The target is an unannotated protein from Rhodoluna.

Target sequence: MSKPSVLFICVHNAGKSQTAEALMKHLVGDEITVYSAGTGPDEKLAADAVLALAEIGVEVTDQFPKAIDEAILKSVDRVVILGDQAKVESIEGMKAEIETWLIIEPKEMGIQGEQRAAMVRDEILERVEQLAEELLG

Starting antibody Fv, each chain numbered sequentially: VH: QITLKESGPTLVKPTQTLTLTCTVSGFSLRYYDVNWIRQPPGKALEWLGVIRVVRGPLYNAAFMSRLTITKDNSKNQVVLTMNNMDPVDTATYYCARSVGGGTKWVFAYWGQGTLVTVSS VL: DIQMTQSPSSLSASVGDRVTITCKASQDISDELAWYQQKPGKAPKLLIYDASTRYTGVPDRFSGSGYGTDFTFTISSLQPEDIATYFCQQYYSTPPTFGQGTKLEIK

The two are predicted to dock like this:
């Protein structure tokens, strides 16, 4: 039986999509194959996202910003864009339809600092938990 | 700083229902699973089940007909309920958390344990 | 269920001795095996996981090895505070299961 698989995408693959990858791996380990990527990847992980994960005991190891791998995009069971900025075109032979999660933007609400990253982390957790339930259900 | 603590100790009579509460601190039940494991006197540990963040409770088949595990994230509490207790169920009961998340149930954090005695 | 069989069931050794305890799984469990120390009246303490990885803060004298079905736990130089029961646990499949334990005493 093949494992379920998911690709999380944002623009930089430094914050939101890395958080989704880390949280999914944390919740369900090897039961789901988890990837992330960016449409314009940054050089390094967002420090505030890494700290927000560390606050709850989730270490980010062996994760780094990277571009979308077309073989992965074609093969995964679910493709999820986090936020409304990343633009991903469907390609021929894709298994999944592209989904979008609109994630809270605390900065636009005037919230700053560590609270902001924790709010984003927790919304992503709720979505990731639900997706894991669907994939393993 | 991570702690788990079982309620008790508890004396129950045969056929009665056992209820144990595990209170956790230093981590959130929103992010981590909590397991129940027991140890009869002089015997090996037995895993009873786990309350997971994803998919809820999972029980050892040997106990599943009479075992219920629930949690309240806001109270930091995990509750074990075991029906139809028998003298062979006399044991020290532990709640435990794994090293990390997921299904890798390697138990780094244990409560102190609570003695449950089942006798008339 | 995967059965975990430990050997020996008890042993006595002197301070400074090398102590070896074995654990055999009834089927292949890859490297998904942990070792615990339990002192009387206390909860188990995790020492080794993934067969050979020492948990944080565990002294260097404790080590583990093995893969598949045959696993070994070693105390390189026994100390007085190592009096305890030691047991293995597999987490390869549900339910996770534990060995019956090896009671270690100091002569």
């Amino acid at each position: 039986m093949s494992k379920p698989s998911v690709l999380f995408i944002c623009v930089h693959n430094a914050g939101k999509s890395q958080t989704a990858e880390a949280l999914m791996k944390h919740l369900v380990g090897d039961e789901i194959t988890v990837y992330s990527a960016g449409t314009g990847p940054d050089e390094k992980l967002a420090a505030d996202a890494v700290l927000a994960l560390a606050e709850i005991g989730v270490e980010v190891t062996d994760q780094f910003p990277k571009a979308i791998d077309e073989a992965i995009l074609k093969s995964v069971d679910r493709v999820v864009i986090l936020g409304d900025q990343a633009k991903v075109e469907s390609i021929e032979g894709m298994k999944a339809e592209i989904e979008t999660w609109l994630i809270i933007e605390p900065k636009e609400m005037g919230i700053q600092g560590e609270q902001r990253a924790a709010m984003v982390r927790d919304e992503i957790l709720e979505r990731v938990e639900q997706l894991a339930e669907e994939l393993l259900g | 700083q991570i702690t788990l603590k079982e309620s008790g100790p508890t004396l129950v009579k045969p056929t009665q229902t056992l209820t144990l509460t595990c209170t956790v601190s230093g981590f959130s039940l929103r992010y981590y699973d909590v397991n129940w494991i027991r140890q009869p006197p002089g015997k090996a540990l037995e895993w009873l089940g786990v309350i997971r963040v994803v998919r809820g409770p999972l029980y050892n088949a040997a106990f599943m007909s009479r075992l219920t595990i629930t949690k309240d994230n806001s109270k930091n509490q995990v509750v074990l309920t075991m029906n139809n207790m028998d003298p062979v169920d006399t044991a020290t009961y532990y709640c435990a958390r794994s090293v990390g998340g997921g299904t890798k149930w390697v138990f780094a954090y244990w409560g102190q344990g609570t003695l449950v005695t089942v006798s008339s | 269920d995967i059965q975990m069989t430990q050997s020996p069931s008890s042993l006595s050794a002197s301070v400074g001795d090398r102590v070896t305890i074995t654990c055999k799984a009834s089927q292949d469990i890859s490297d998904e095996l942990a070792w615990y120390q339990q002192k009387p009246g206390k909860a188990p303490k995790l020492l080794i996981y993934d067969a050979s990885t020492r948990y944080t803060g565990v002294p260097d004298r404790f080590s583990g090895s093995g893969y598949g079905t045959d696993f070994t736990f070693t105390i390189s130089s026994l100390q007085p505070e190592d009096i305890a029961t030691y047991f293995c646990q597999q987490y390869y499949s549900t339910p996770p299961t534990f060995g019956q334990g090896t009671k270690l005493e100091i002569k």

All structures and outcomes here are computed predictions, and none has been tested by experiment.

## Variant 1

Q: Heavy Arg30 and Arg55 form salt bridges with target Asp122 and Glu31, respectively. Heavy Tyr31 lies against target Ile56 and Leu125 and hydrogen-bonds to Arg121 and Asp122. What does heavy R30Y + Y31M + R55H do?

A: It is predicted to be very harmful, leaving no reliable binding pose. Removing two positive charges beside acidic residues is a plausible cause, though Y31M may contribute.

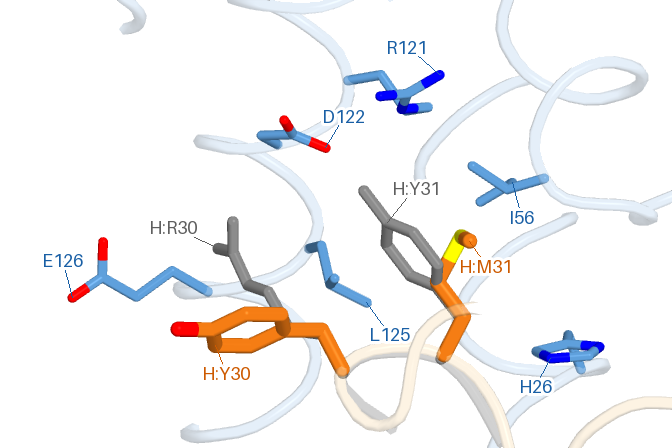
Heavy R30Y + Y31M overlaid on the earlier pose, with old side chains gray, new ones orange and target residues, including Ile56, Asp122 and Leu125, blue. Each close-up shows one of several predicted models, with close polar atoms joined by dashes; a bond that most other predictions lack is treated as absent in the text.

## Variant 2

Q: Heavy Tyr31 and Gly102 both hydrogen-bond through their backbones to target His26. How does heavy Y31W + G102Y fare?

A: The pair is predicted to be very harmful, and the antibody cannot be placed with confidence. Both substitutions add bulk, which may keep the backbone from approaching His26.

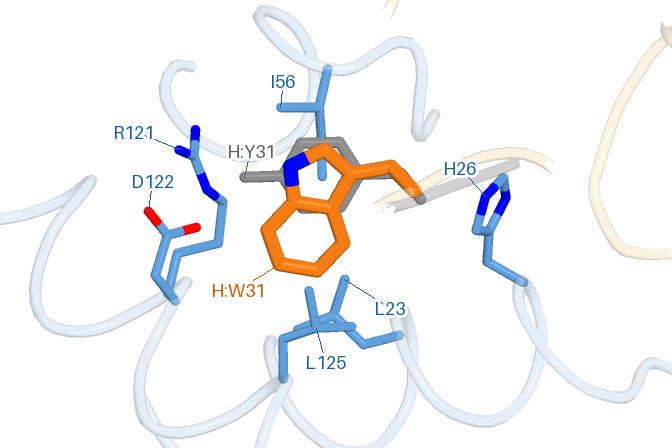
Heavy Y31W overlaid on the earlier pose, near target His26, Ile56 and Leu125.

## Variant 3

Q: Heavy Val53 touches target Leu27 and Glu129, while heavy Val54 touches those plus Val28, Ala132 and Glu133. What follows from heavy V53P + V54I?

A: A strongly harmful effect is predicted, with no dependable pose. Proline may distort CDR-H2, and isoleucine may fit less well against the target's helices.

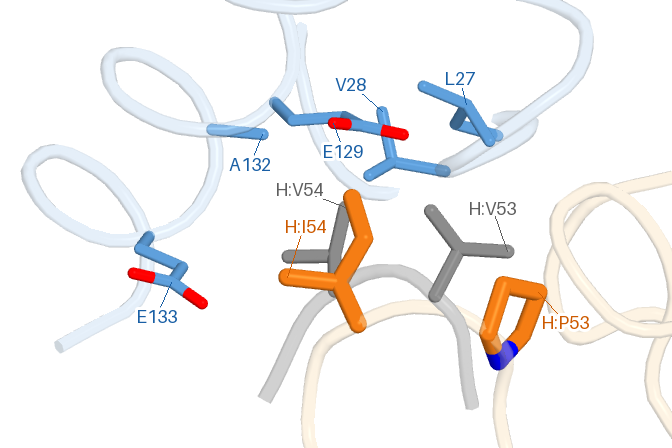
Heavy V53P + V54I beside target Leu27, Val28, Glu129 and Ala132.

## Variant 4

Q: Heavy Tyr31 combines nonpolar packing with hydrogen bonds to target Arg121 and Asp122. What happens with heavy Y31R alone?

A: This substitution is predicted to be very harmful, and no convincing pose emerges. A charged side chain probably suits target Ile56 and Leu125 poorly, and Arg121 may repel it.

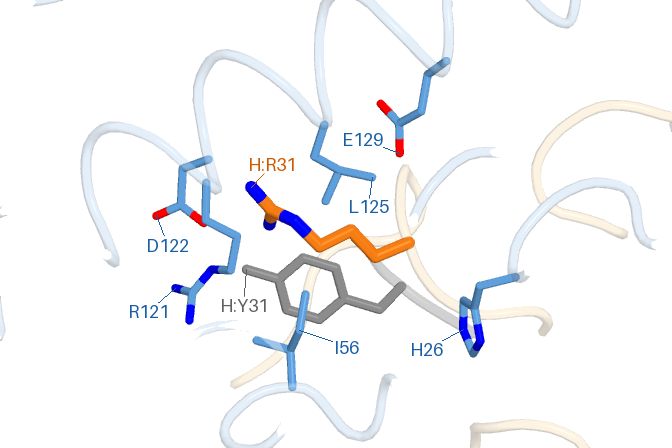
Heavy Y31R among target Ile56, Arg121, Asp122 and Leu125.

## Variant 5

Q: Heavy Tyr31 covers target Ile56 and Leu125, and heavy Thr103 rests against target Glu31. What is the effect of heavy Y31A + T103P?

A: It is predicted to be highly harmful, leaving the binding geometry uncertain. Alanine may be too small to cover the nonpolar patch, or proline may bend CDR-H3 unfavorably.

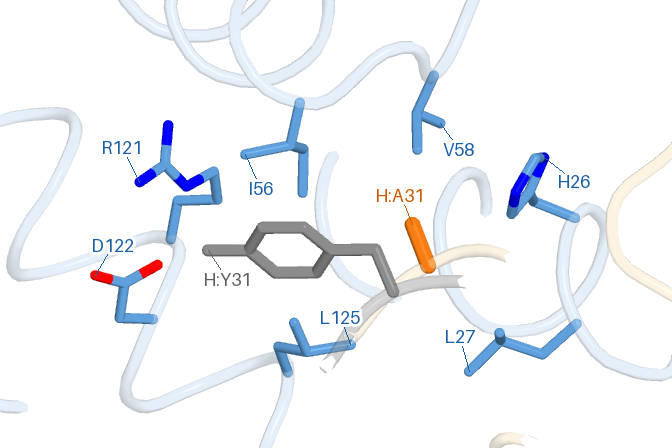
Heavy Y31A with target His26, Ile56 and Leu125.

## Variant 6

Q: Heavy Val54 sits against target Leu27 and Ala132. Heavy Gly101 grazes target His26, with which heavy Gly102 shares a backbone hydrogen bond. How does heavy V54M + G101N + G102Y do?

A: The combination is predicted to be very harmful and gives no trustworthy pose. Methionine may fit the valine site badly, while replacing two glycines may restrict the shapes CDR-H3 can adopt.

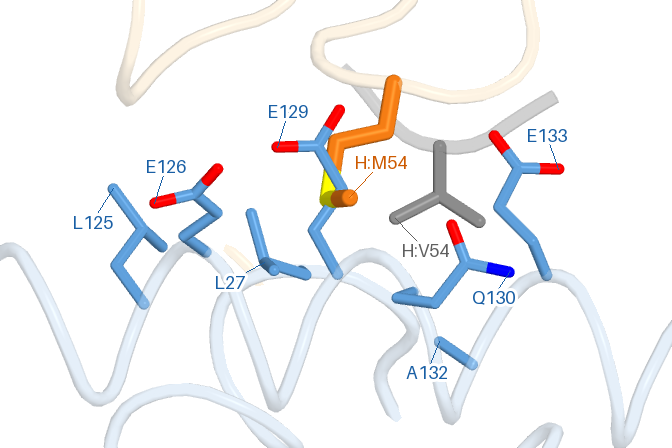
Heavy V54M overlaid on the earlier pose, near target Leu27, Glu129 and Glu133.

## Variant 7

Q: Heavy Tyr32 touches target His26 and Ile56 and hydrogen-bonds to the backbones of Ile56 and Gly57. Heavy Gly102 bonds to the target's His26 backbone. What does heavy Y32W + G102N bring?

A: It is predicted to be helpful and replaces the starting design as the current lead. Heavy Trp32 lies against target His26 and Gly57, keeping the bond to Ile56. Heavy Asn102 lacks the His26 bond and only brushes target Asp30, and heavy Thr103 leaves target Glu31. The broader ring may outweigh these losses, but neither substitution is tested alone.

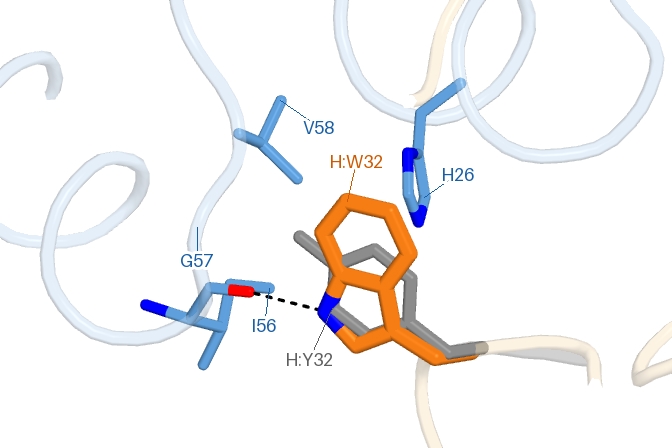
Heavy Y32W beside target His26, Ile56 and Gly57.

## Variant 8

Q: Heavy Trp32 bonds to the target's Ile56 backbone, and heavy Val53 and Val54 meet target Leu27 and Glu129. What comes of heavy W32L + V53K + V54R?

A: This set is predicted to be very harmful, with no reliable pose. Leucine's side chain cannot donate a hydrogen bond. Despite the nearby glutamates, long charged side chains probably also pack poorly against target Leu27.

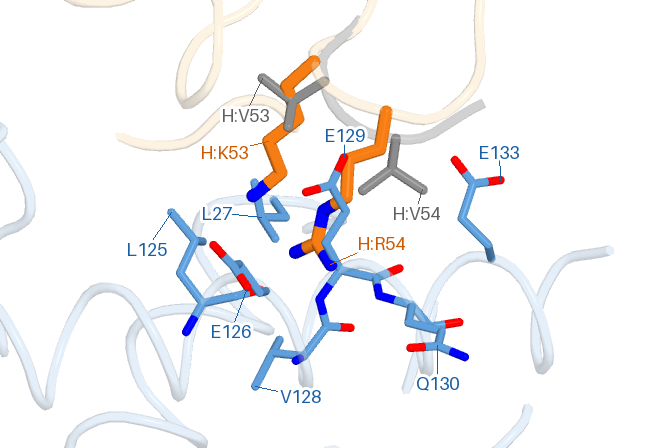
Heavy V53K + V54R overlaid on the earlier pose, near target Leu27, Glu129 and Glu133.

## Variant 9

Q: Heavy Tyr31 and Trp32 both engage target His26 and Ile56, and heavy Lys104 hydrogen-bonds to the target's Leu27 backbone. How does heavy Y31H + W32L + K104W compare with the current lead?

A: It is predicted to be strongly harmful, and its placement is uncertain. Changing both CDR-H1 rings may undo the packing around target His26, though the bulky heavy Trp104 could also interfere.

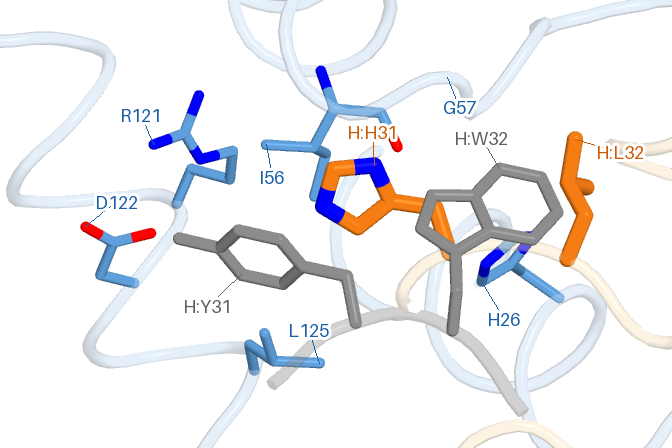
Heavy Y31H + W32L with target His26, Ile56 and Gly57.

## Variant 10

Q: In the current lead, heavy Arg30 pairs with target Glu129, heavy Arg55 pairs with target Glu31, and heavy Lys104 bonds to target Leu27. What does heavy R30K + R55H + K104G do?

A: A very harmful effect is predicted, without a dependable pose. Histidine is shorter than arginine and mostly uncharged, so losing the Glu31 salt bridge is one possible cause.

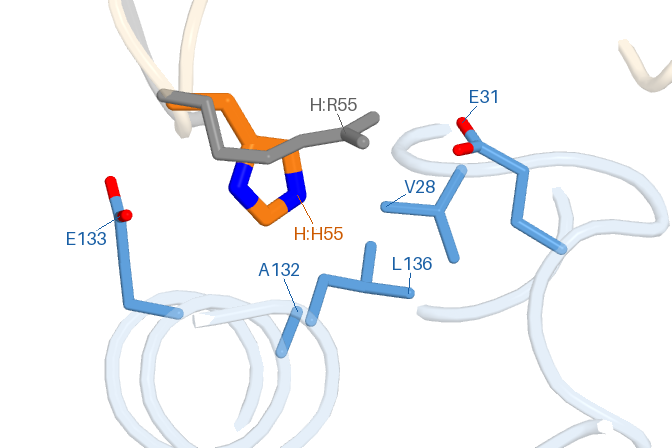
Heavy R55H overlaid on the earlier pose, near target Glu31, Glu133 and Leu136.

## Variant 11

Q: Heavy Arg30 contacts target Leu125 and Glu129, heavy Val54 sits against the target's helices, and heavy Gly101 skims target Lys25 and His26. What about heavy R30K + V54F + G101A?

A: It is predicted to be harmful. Heavy Lys30 pairs with target Asp122 instead and loses Leu125, heavy Phe54 keeps valine's partners, and heavy Ala101 touches target His26. Heavy Arg55 loses its backbone bond to target Glu133, perhaps because the neighboring phenylalanine shifts the loop.

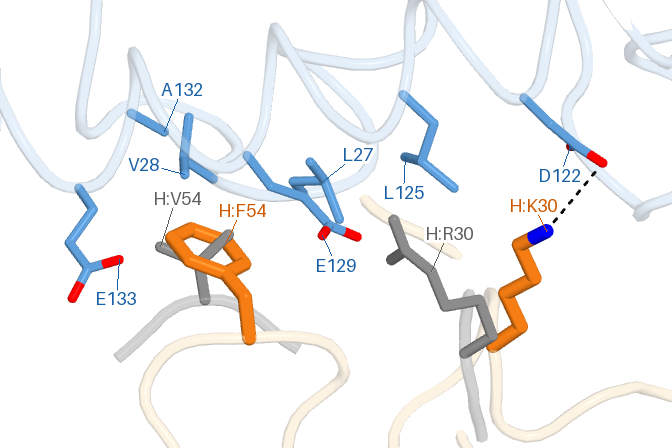
Heavy R30K + V54F with target Leu27, Asp122, Glu129 and Glu133.

## Variant 12

Q: Heavy Lys104 hydrogen-bonds to the backbone of target Leu27. What is the result of heavy K104L?

A: The substitution is predicted to be helpful and joins the current lead. Heavy Leu104 makes no lasting target contact, but its neighbors gain some. Heavy Asn102 forms a backbone-to-backbone bond with target His26 and touches Leu27, while heavy Thr103 meets target Val28. Replacing lysine probably lets CDR-H3 settle better against this helix end.

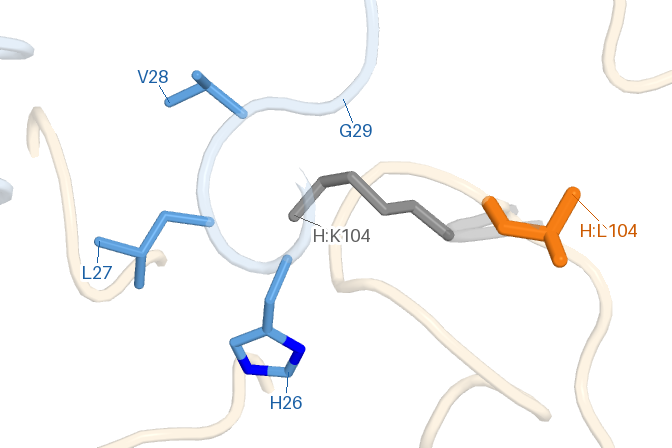
Heavy K104L with target His26, Leu27, Val28 and Gly29.

## Variant 13

Q: Heavy Tyr31 touches target Ile56 and Leu125 and bonds to His26 and Asp122. Heavy Trp105 and light Tyr92 have no consistent target contact. How does heavy Y31V + heavy W105M + light Y92D fare?

A: Predicted to be helpful, this variant becomes the current lead. Heavy Val31 keeps the backbone bond to target His26 and packs against His26 and Ile56, giving up Asp122 and Leu125. Heavy Arg30 loses target Leu125 and Glu129, and the other two new residues make no stable contact. Compact valine may fit more snugly, but the contacts do not fully explain the gain, and any of the three substitutions could contribute.

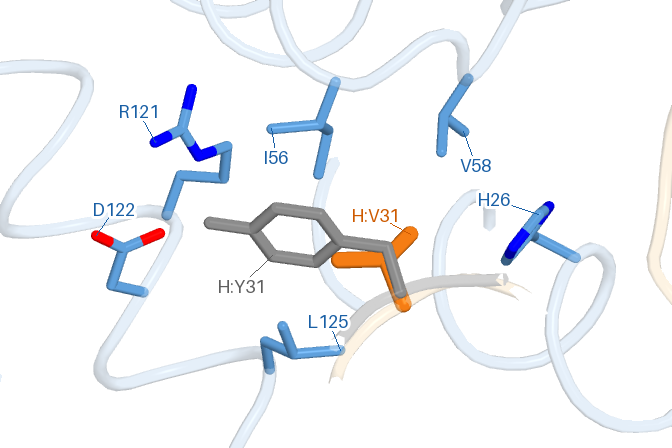
Heavy Y31V with target His26, Ile56, Asp122 and Leu125.

## Variant 14

Q: Heavy Val53 rests against target Leu27 and Glu129. What does heavy V53H do?

A: It is predicted to be very harmful, leaving no credible pose. A larger, polar ring probably cannot reproduce valine's close fit against Leu27.

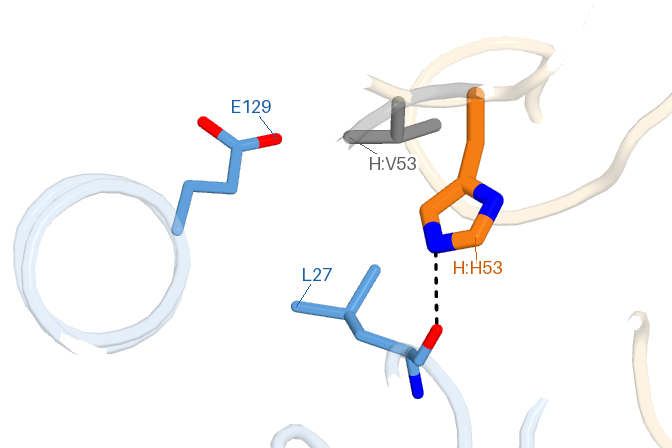
Heavy V53H beside target Leu27 and Glu129.

## Variant 15

Q: Heavy Val54 now touches target Leu27, Val28, Ala132 and Glu133. What happens with heavy V54I alone?

A: Adding this one carbon is predicted to be very harmful. Heavy Ile54 keeps those partners and adds target Glu129. Heavy Val31 trades packing against target His26 for Leu125, and heavy Trp32 gains a bond to the target's Gly57 backbone. These changes suggest a shifted antibody but do not explain so large a penalty.

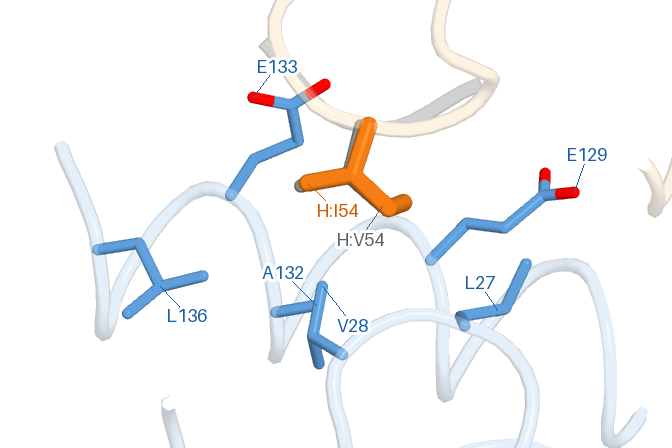
Heavy V54I among target Leu27, Val28, Glu129, Ala132 and Glu133.

## What the target wants

The best design is variant 13, which is predicted to be far better than the start. It carries heavy Y31V + Y32W + G102N + K104L + W105M and light Y92D.

Final sequence: VH: QITLKESGPTLVKPTQTLTLTCTVSGFSLRVWDVNWIRQPPGKALEWLGVIRVVRGPLYNAAFMSRLTITKDNSKNQVVLTMNNMDPVDTATYYCARSVGGNTLMVFAYWGQGTLVTVSS VL: DIQMTQSPSSLSASVGDRVTITCKASQDISDELAWYQQKPGKAPKLLIYDASTRYTGVPDRFSGSGYGTDFTFTISSLQPEDIATYFCQQYDSTPPTFGQGTKLEIK

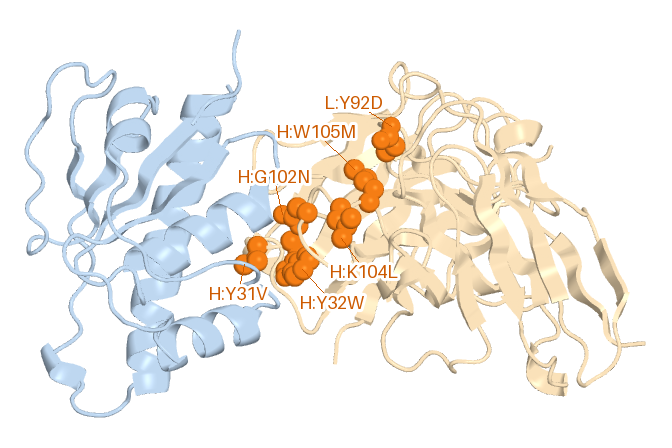
The final complex, with the target pale blue, the binder pale orange and side chains that differ from the start as orange spheres.

The predictions favor an interface carried by the heavy chain. Around target His26 and Ile56, the best design uses a compact nonpolar valine at heavy 31 and a hydrogen-bonding aromatic, tryptophan, at heavy 32. Against target Leu27, valine is preferred at both heavy 53 and 54. Heavy Arg55 supplies a long, positive side chain that reaches target Glu31 and Leu136, although it is never replaced alone. In CDR-H3, leucine is favored over lysine at heavy 104, apparently because it lets heavy Asn102 and Thr103 engage target His26 and Val28.

The predictions argue most directly against arginine at heavy 31, histidine at heavy 53 and even the conservative isoleucine at heavy 54. Combined substitutions also suggest avoiding other large or charged replacements for those two CDR-H2 valines, along with leucine at heavy 32, histidine at 55, tyrosine at 102 and proline at 53 or 103.